The starting design is a 121-residue nanobody (VHH) directed at a YlxR domain-containing protein from Brevibacterium, and it has no reliably defined position on that target. All structures and changes in binding described here are computed, not measured. Residues are numbered sequentially along each chain, not by an antibody scheme, and every swap is made in the binder.

Target sequence: MVSSNSAPERMCIGCRARAPQNDLLRLVLQTEPLRIAVDEDRALPGRGAWIHPQADCLEKAVKKSAFAAAFKQRIPRSAYEDHGKWLQKMDNK

Starting design: QVQLVETGGGSVQAGDSLTLSCAASERIPGVNILGWYRQVPGKEREPVAALRLSSGGTNYADSVEGRFTISRDNAKNTMYLRMSSLKPEDTAVYYCAAIFSVRGRPYLRYWGQGTQVTVSS

Computed backbone of the complex, before any changes:
């Protein structure tokens, strides 16, 4: 007997392709401060969004304002880019 | 599935040393920087130290340069923050972070739960 045990599919908010959820990161929006957090255990409450952990998908999500659409509110850059200048110094190290 | 588990926080006196640990459950594609941040109540979370996984390159906040050292043990998937010459100004909740980025943007950060460090005069 053959059985299917595939994980549920979700849409990546960057590239908009469907993929098994195990291939994606679940993101939730936290408050105080407003931050996008990776929900590794899929246990955090709230609306979830899903994204490939890949450069292209991250860039597309920012360019298309996909976080705002997914979380139904304005998402400031500080929620995912705070201290970006400091982290950019790490890109060349 | 990245799980970050922080240990080592506590209360100490000025001048003491303390080492924080952050264990990761596995390597995950896309993580390219490990970091320590801290937050004083009423203020924004601020960077303390970071380590690039590919090269071992590091960066430190000016306020901790020369006193704090970030390091990792690849065999254990564990990162450390060795804090020496602690000052009352170092009192904060310390968070480890796994940072997902390409060419510096966007920076998605998975956070640990945070561990309190309190430094008394």
């Amino acid at each position: 007997m053959v059985s299917s045990n595939s994980a549920p599919e979700r849409m990546c908010i960057g590239c908009r392709a469907r993929a098994p959820q195990n291939d994606l990161l679940r993101l939730v929006l936290q408050t105080e401060p407003l931050r996008i957090a990776v929900d590794e255990d899929r246990a955090l409450p709230g609306r979830g969004a899903w994204i490939h952990p890949q450069a292209d998908c991250l860039e597309k999500a920012v360019k298309k304002s996909a976080f705002a659409a997914a979380f139904k509110q304005r998402i400031p850059r500080s929620a995912y880019e705070d201290h970006g200048k400091w982290l950019q110094k790490m890109d060349n190290k | 599935q990245v799980q970050l588990v922080e240990t080592g926080g506590g209360s100490v006196q000025a001048g003491d040393s303390l080492t924080l640990s952050c264990a990761a459950s596995e390597r995950i594609p896309g993580v390219n920087i490990l970091g320590w941040y801290r937050q004083v109540p009423g203020k924004e979370r601020e960077p303390v130290a970071a380590l690039r996984l590919s090269s071992g390159g590091t960066n430190y906040a000016d306020s901790v340069e020369g006193r704090f050292t970030i390091s990792r043990d690849n065999a254990k998937n564990t990162m450390y923050l060795r804090m020496s010459s602690l000052k009352p100004e170092d009192t904060a909740v310390y968070y480890c972070a796994a940072i997902f980025s390409v060419r510096g943007r966007p920076y998605l950060r998975y956070w640990g739960q945070g561990t309190q460090v309190t430094v008394s005069s």

## Candidate 1: R52H and S55I

Both swaps fall in CDR2, where Arg52 and Ser55 have no assignable contacts. Judged against the starting design, the variant's predicted hold on the target is looser. Its placement is also uncertain, so contacts offer no explanation, and neither swap is kept.

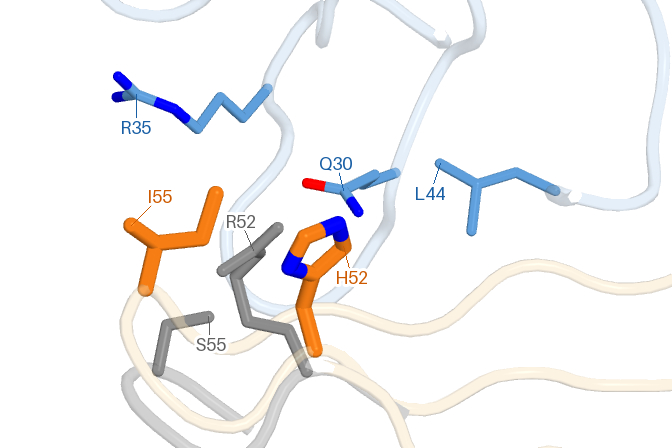
R52H and S55I near target Gln30, Arg35 and Leu44, with the old binder laid onto the new pose (old side chains gray, new ones orange, target residues blue). Only one of the repeated predictions is pictured each time, with dashes for its possible hydrogen bonds; the description keeps to bonds found in a majority of the models.

## Candidate 2: P106I

This swap replaces Pro106 in CDR3, which likewise has no known partner. In this model, P106I appears to leave the binder better at binding the target.

The complex now has a defined arrangement, with Ile106 against target Leu58, Val62 and Tyr80. A branched hydrocarbon suits this nonpolar patch, and removing proline may also free the loop's backbone to fit. This design becomes the current lead.

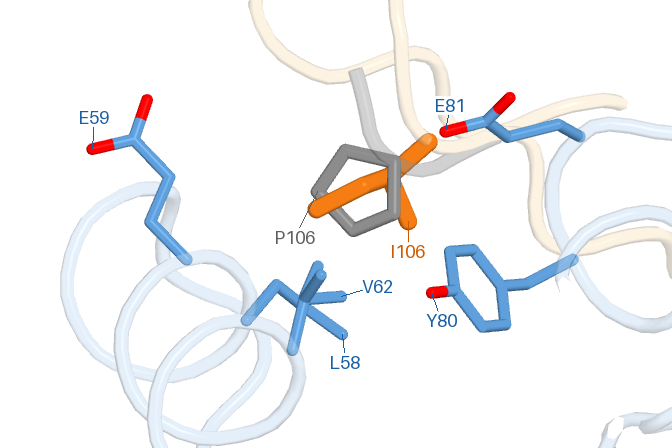
P106I with target Leu58, Glu59, Val62, Tyr80 and Glu81.

## Candidate 3: L51F, G104H and I106M

Leu51 in CDR2 grazes target Met90. In CDR3, Gly104 hydrogen-bonds through its backbone to target Gln88, and Ile106 occupies the nonpolar patch. The variant is predicted to lose affinity for the target.

The binder can no longer be placed reliably. Two bulkier residues and a more flexible one arrive together, so the cause is unresolved, and all are dropped.

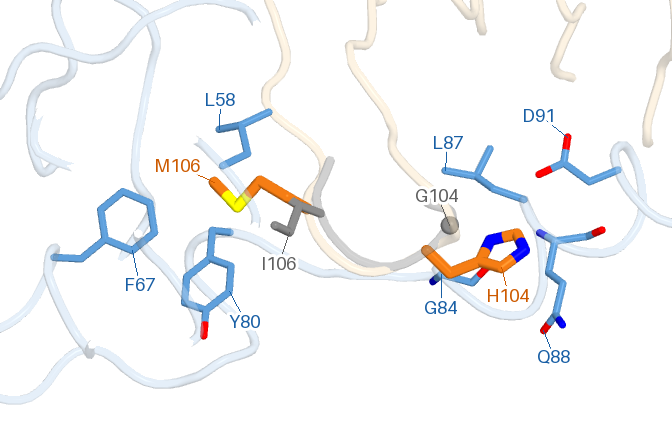
I106M and G104H with target Leu58, Phe67, Tyr80, Gly84, Leu87, Gln88 and Asp91.

## Candidate 4: I33E and T58Y

Ile33 in CDR1 rests against target Met90, which Thr58 in CDR2 only brushes. Relative to the current lead, the variant's modelled hold is much looser.

No dependable arrangement emerges. A carboxylate beside methionine is plausibly costly, although the larger Tyr58 may contribute. The current lead stands.

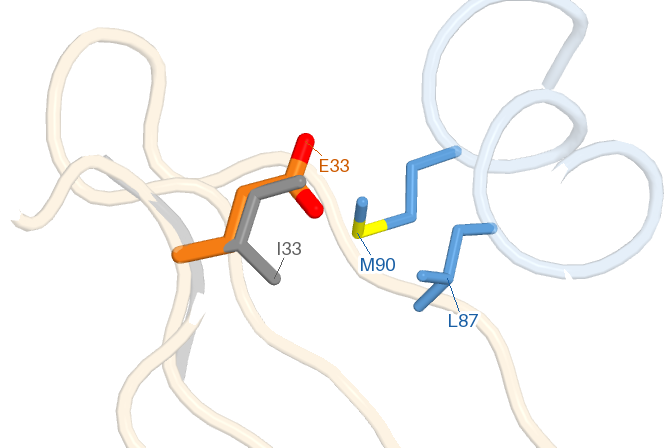
I33E with target Leu87 and Met90, the variant laid onto the earlier design's pose.

## Candidate 5: I99F and R105K

In CDR3, Ile99 contacts target Leu87, while Arg105 forms a salt bridge with target Glu81 and lies near the like-charged Arg77. In this model, the pair appears to leave the binder worse at binding.

The docking becomes uncertain. Phenylalanine may crowd Leu87, or lysine may reproduce arginine's pairing poorly despite having the same charge. Neither is retained.

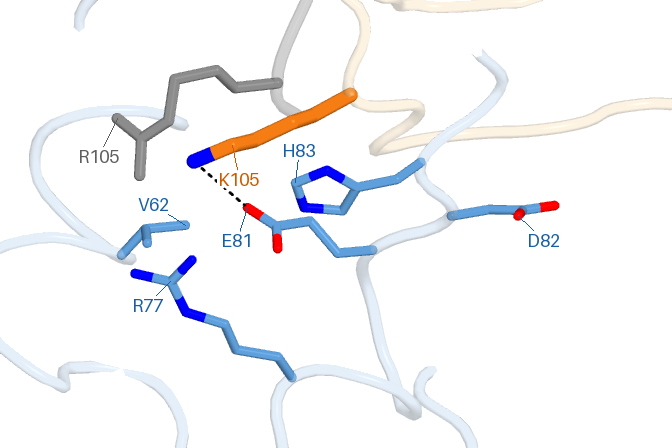
R105K with target Val62, Arg77, Glu81, Asp82 and His83.

## Candidate 6: R109I

Arg109 in CDR3 shares a backbone-to-backbone hydrogen bond with target Val38 and also bonds to the backbone of Asp82. The R109I variant is expected to keep roughly the affinity of the current lead.

Ile109 loses both bonds and only skims target Ala37 and Val38. Binder Asn59 also loses its bond to the target's Trp86 backbone. However, binder Pro29 reaches target Pro53, and Arg52 and Ser55 bond to the backbones of target Met90 and Lys93. These changes may cancel, and the swap is not adopted.

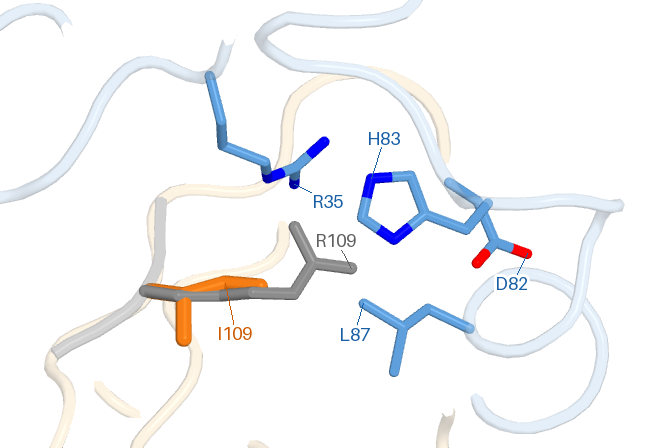
R109I with target Arg35, Asp82, His83 and Leu87.

## Candidate 7: I33R and A50T

Ile33 lies against target Met90, and Ala50 in CDR2 touches both Trp86 and Met90. Judged against the current lead, the variant's predicted hold is far looser.

It has no settled position. Both swaps bring polar groups to a hydrophobic helical face, a likely mismatch that cannot be assigned to either alone. Both are discarded.

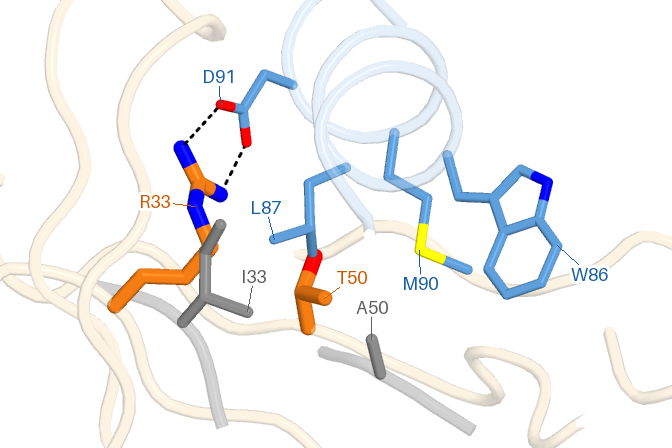
A50T and I33R with target Trp86, Leu87, Met90 and Asp91.

## Candidate 8: G57K and R109Y

Gly57 in CDR2 makes marginal contact with target Met90, and Arg109 bonds to the backbones of target Val38 and Asp82. In this model, the swaps appear to improve binding.

Lys57 lightly touches target Met90 and Lys93. Tyr109 preserves the Val38 backbone bond and lies against target Arg35, while binder Leu108 gains contact with Val38. An aromatic ring may suit Arg35 better than another positive charge does, though neither swap is tested alone. Both enter the current lead.

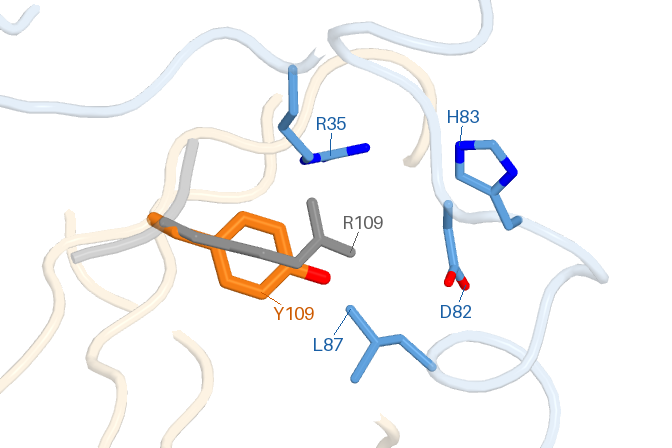
R109Y with target Arg35, Asp82, His83 and Leu87.

## Candidate 9: L34M

Leu34 in CDR1 has no persistent contact with the target. The L34M variant is predicted to retain about the same affinity. Met34 also stays clear, as fits a conservative change outside the interface, and the current lead keeps leucine.

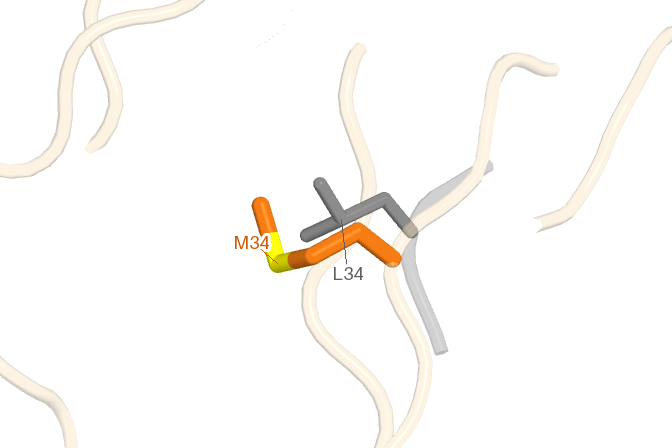
L34M, with no target residue close enough to be drawn.

## Candidate 10: I33L, S55Y and I106L

Ile33 contacts target Met90, Ser55 has no regular partner, and Ile106 meets target Leu58, Glu59, Val62 and Tyr80. Against the current lead, the variant's computed hold is much looser.

Leu33 adds target Leu87, Tyr55 reaches Lys93, and binder Lys57 bonds to the target's Lys89 backbone. Leu106 loses Glu59, binder Ala50 and Asn59 lose Met90, and Leu108 loses Val38. Altered branching may disturb neighbouring packing, but these exchanges do not clearly explain so large a drop. None of the swaps is kept.

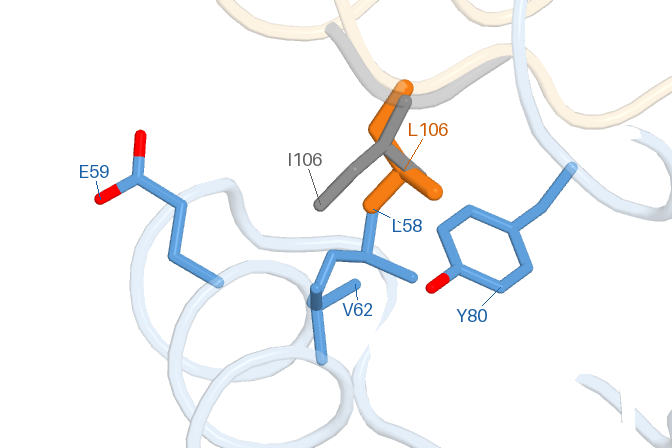
I106L with target Leu58, Glu59, Val62 and Tyr80.

## Candidate 11: L51V, T58S and G104S

Leu51 and Thr58 sit at the fringe of target Met90, and the Gly104 backbone bonds to target Gln88. In this model, the combination appears to leave the binder better at binding.

Val51 and Ser58 remain peripheral, with Ser58 also brushing target Lys93. Ser104 keeps the Gln88 bond and adds packing against that residue. Binder Val2 gains target Glu40, while Ala50 loses Met90. The closer fit at Gln88 may help, but credit belongs to the set, which is carried forward.

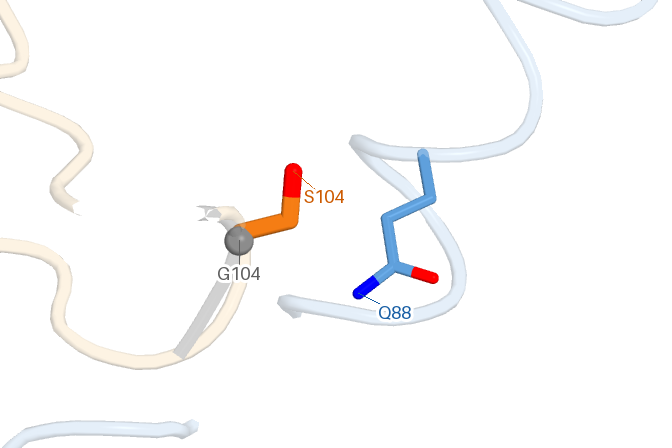
G104S with target Gln88.

## Candidate 12: R52K and Y109I

Arg52 lies along target Met90 and forms a salt bridge with Asp91. In the current lead, Tyr109 bonds to the backbones of target Val38 and Asp82. The variant is expected to lose a great deal of affinity.

Lys52 retains the salt bridge and bonds to the Asp91 backbone but leaves Met90, while Ile109 merely grazes Val38. Binder Ser101 and Ser104 gain contacts around target Asp91 and Asn92, whereas framework contacts with target Glu40 and His83 disappear. Isoleucine at 109 was neutral against arginine, so the cost may reflect giving up tyrosine, losing Arg52's packing, or both. The swaps are dropped.

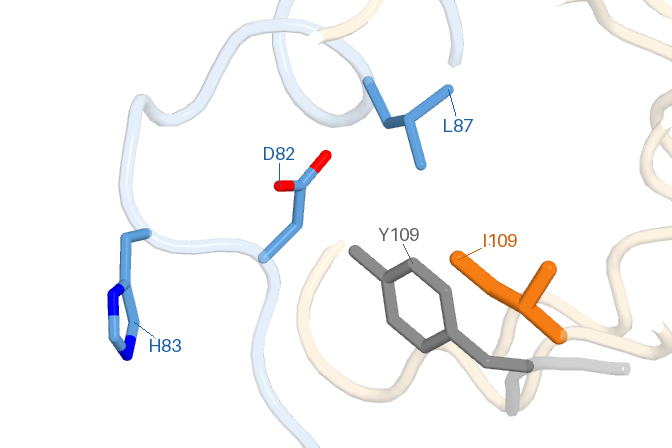
Y109I with target Asp82, His83 and Leu87.

## Candidate 13: S58V and I106Y

Ser58 lightly touches target Met90 and Lys93, and Ile106 sits against target Leu58, Val62 and Tyr80. Judged against the current lead, the variant's predicted hold is far looser.

Val58 only skims Met90, while Tyr106 extends to target Glu59 and Glu81. Some contacts form elsewhere, but binder Arg52 loses Met90, Asn59 loses its bond to Lys93, and Ser104 loses its Gln88 packing. The larger ring may shift the binder despite touching more residues. The current lead is unchanged.

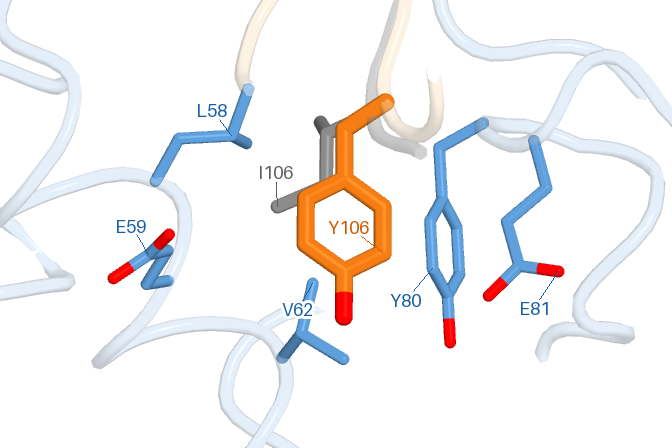
I106Y with target Leu58, Glu59, Val62, Tyr80 and Glu81.

## Candidate 14: A50P, I106D and Y107R

Ala50 contacts target Trp86, and Ile106 covers the nonpolar patch. Tyr107 in CDR3 lies against target Glu81, Gly84 and Leu87, with hydrogen bonds to Gln88 and the backbones of Tyr80 and Gly84. In this model, the swaps appear to leave the binder much worse at binding.

The complex loses its defined arrangement. Burying aspartate, removing a well-connected ring and constraining the backbone with proline could each be responsible. None is retained.

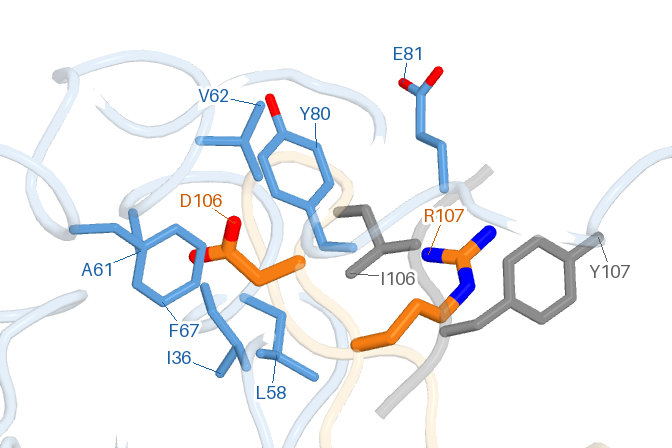
Y107R and I106D with target Ile36, Leu58, Ala61, Val62, Phe67, Tyr80 and Glu81, the variant laid onto the earlier design's pose.

## Candidate 15: I33V and S104Q

Ile33 contacts target Met90, while Ser104 touches target Gln88 and bonds to it through the backbone. The variant is predicted to lose affinity.

Both positions keep these contacts, Gln104 adds target Asp91, and binder Tyr107 adds Asp82. However, binder Tyr37 and Pro47 leave target His83, and Lys57 leaves Met90. A shorter residue at 33 or a longer one at 104 may alter the seating, though the contacts are inconclusive. Both swaps are set aside.

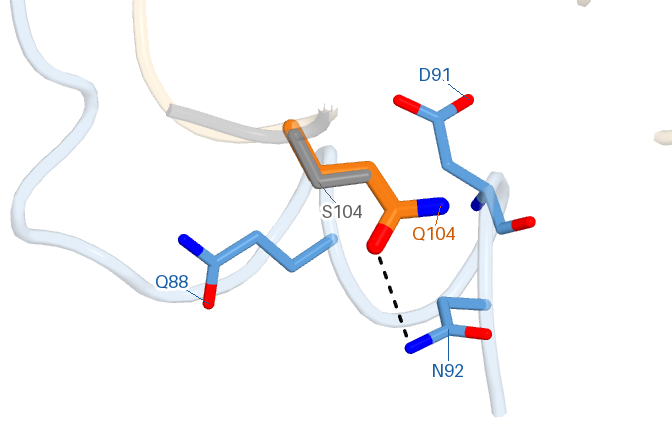
S104Q with target Gln88, Asp91 and Asn92.

## Candidate 16: P29Y, F100L and L108F

Pro29 in CDR1 contacts target Pro53. In CDR3, Phe100 meets target Pro53, Gln54 and Leu58, and Leu108 meets Val38 and Leu58. Relative to the current lead, the variant's modelled hold is much looser.

Its position becomes uncertain. Reshaping three neighbouring hydrophobic contacts at once probably spoils their fit, and the current lead stands.

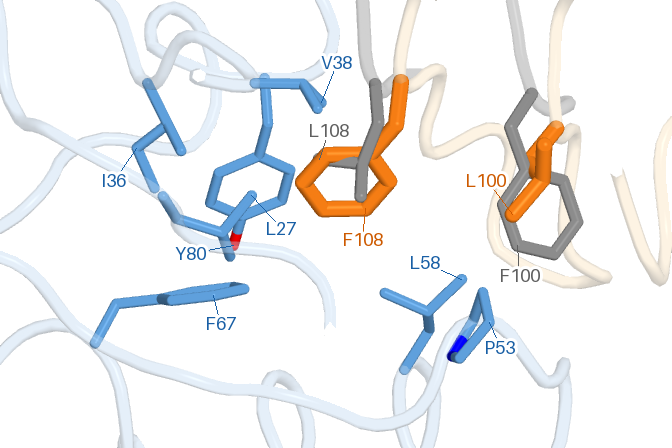
L108F and F100L with target Leu27, Ile36, Val38, Pro53, Leu58, Phe67 and Tyr80.

## Candidate 17: V51I and S101V

Val51 grazes target Met90, and Ser101 in CDR3 has no consistent partner. In this model, the pair appears to leave the binder better at binding.

Ile51 remains marginal, and Val101 makes no lasting contact. Binder Ile33 gains target Leu87, and framework Glu44 and Arg45 engage target Glu32, while contacts with target His83 and Gln54 are lost. The benefit is presumably indirect, perhaps through loop shape. Both swaps are kept.

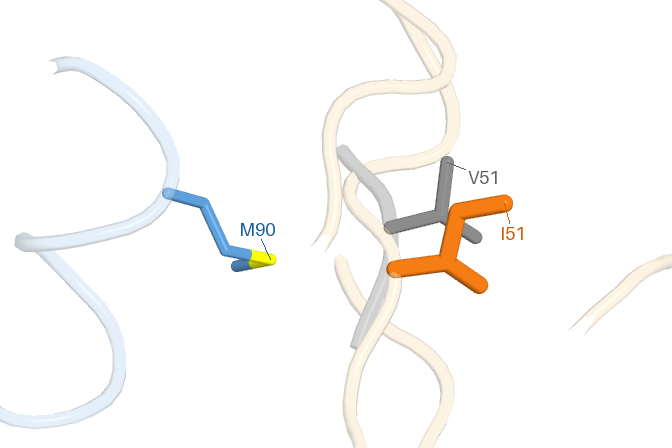
V51I with target Met90.

## Final design and what the target favors

Candidate 17 is the best design overall, with far better predicted binding than the start and a confidently modelled interface. Its net changes are L51I, G57K, T58S, S101V, G104S, P106I and R109Y.

Final design: QVQLVETGGGSVQAGDSLTLSCAASERIPGVNILGWYRQVPGKEREPVAAIRLSSGKSNYADSVEGRFTISRDNAKNTMYLRMSSLKPEDTAVYYCAAIFVVRSRIYLYYWGQGTQVTVSS

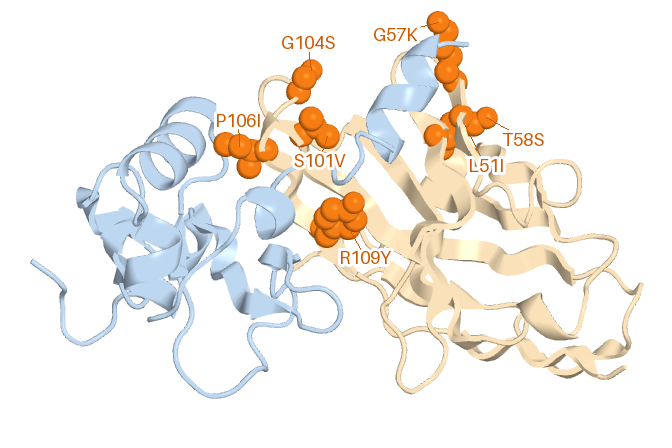
The whole final complex, with the target pale blue, the binder pale orange and side chains that differ from the start as orange spheres.

The predictions favor hydrophobic coverage of two helical surfaces. Target Leu58, Val62 and Tyr80 take isoleucine at binder position 106, the only improvement isolated to one swap, with Phe100, Val102 and Leu108 covering adjoining residues. Target Trp86, Leu87 and Met90 take compact nonpolar side chains at binder positions 33, 50 and 99, supported by Pro47 and Asn59.

Around these surfaces, the models favor tyrosines at binder positions 107 and 109, whose backbones pair with target Tyr80 and Val38, and a small residue at 104. Arginines supply the salt bridges, from binder Arg52 to target Asp91 and from Arg103 to Asp56 and Glu59.

The predictions argue against charge at positions 33 and 106, extra bulk at 104 and 106, and assuming that leucine can replace isoleucine or lysine can replace arginine. These cautions come from combined swaps, so they are less certain for any single position.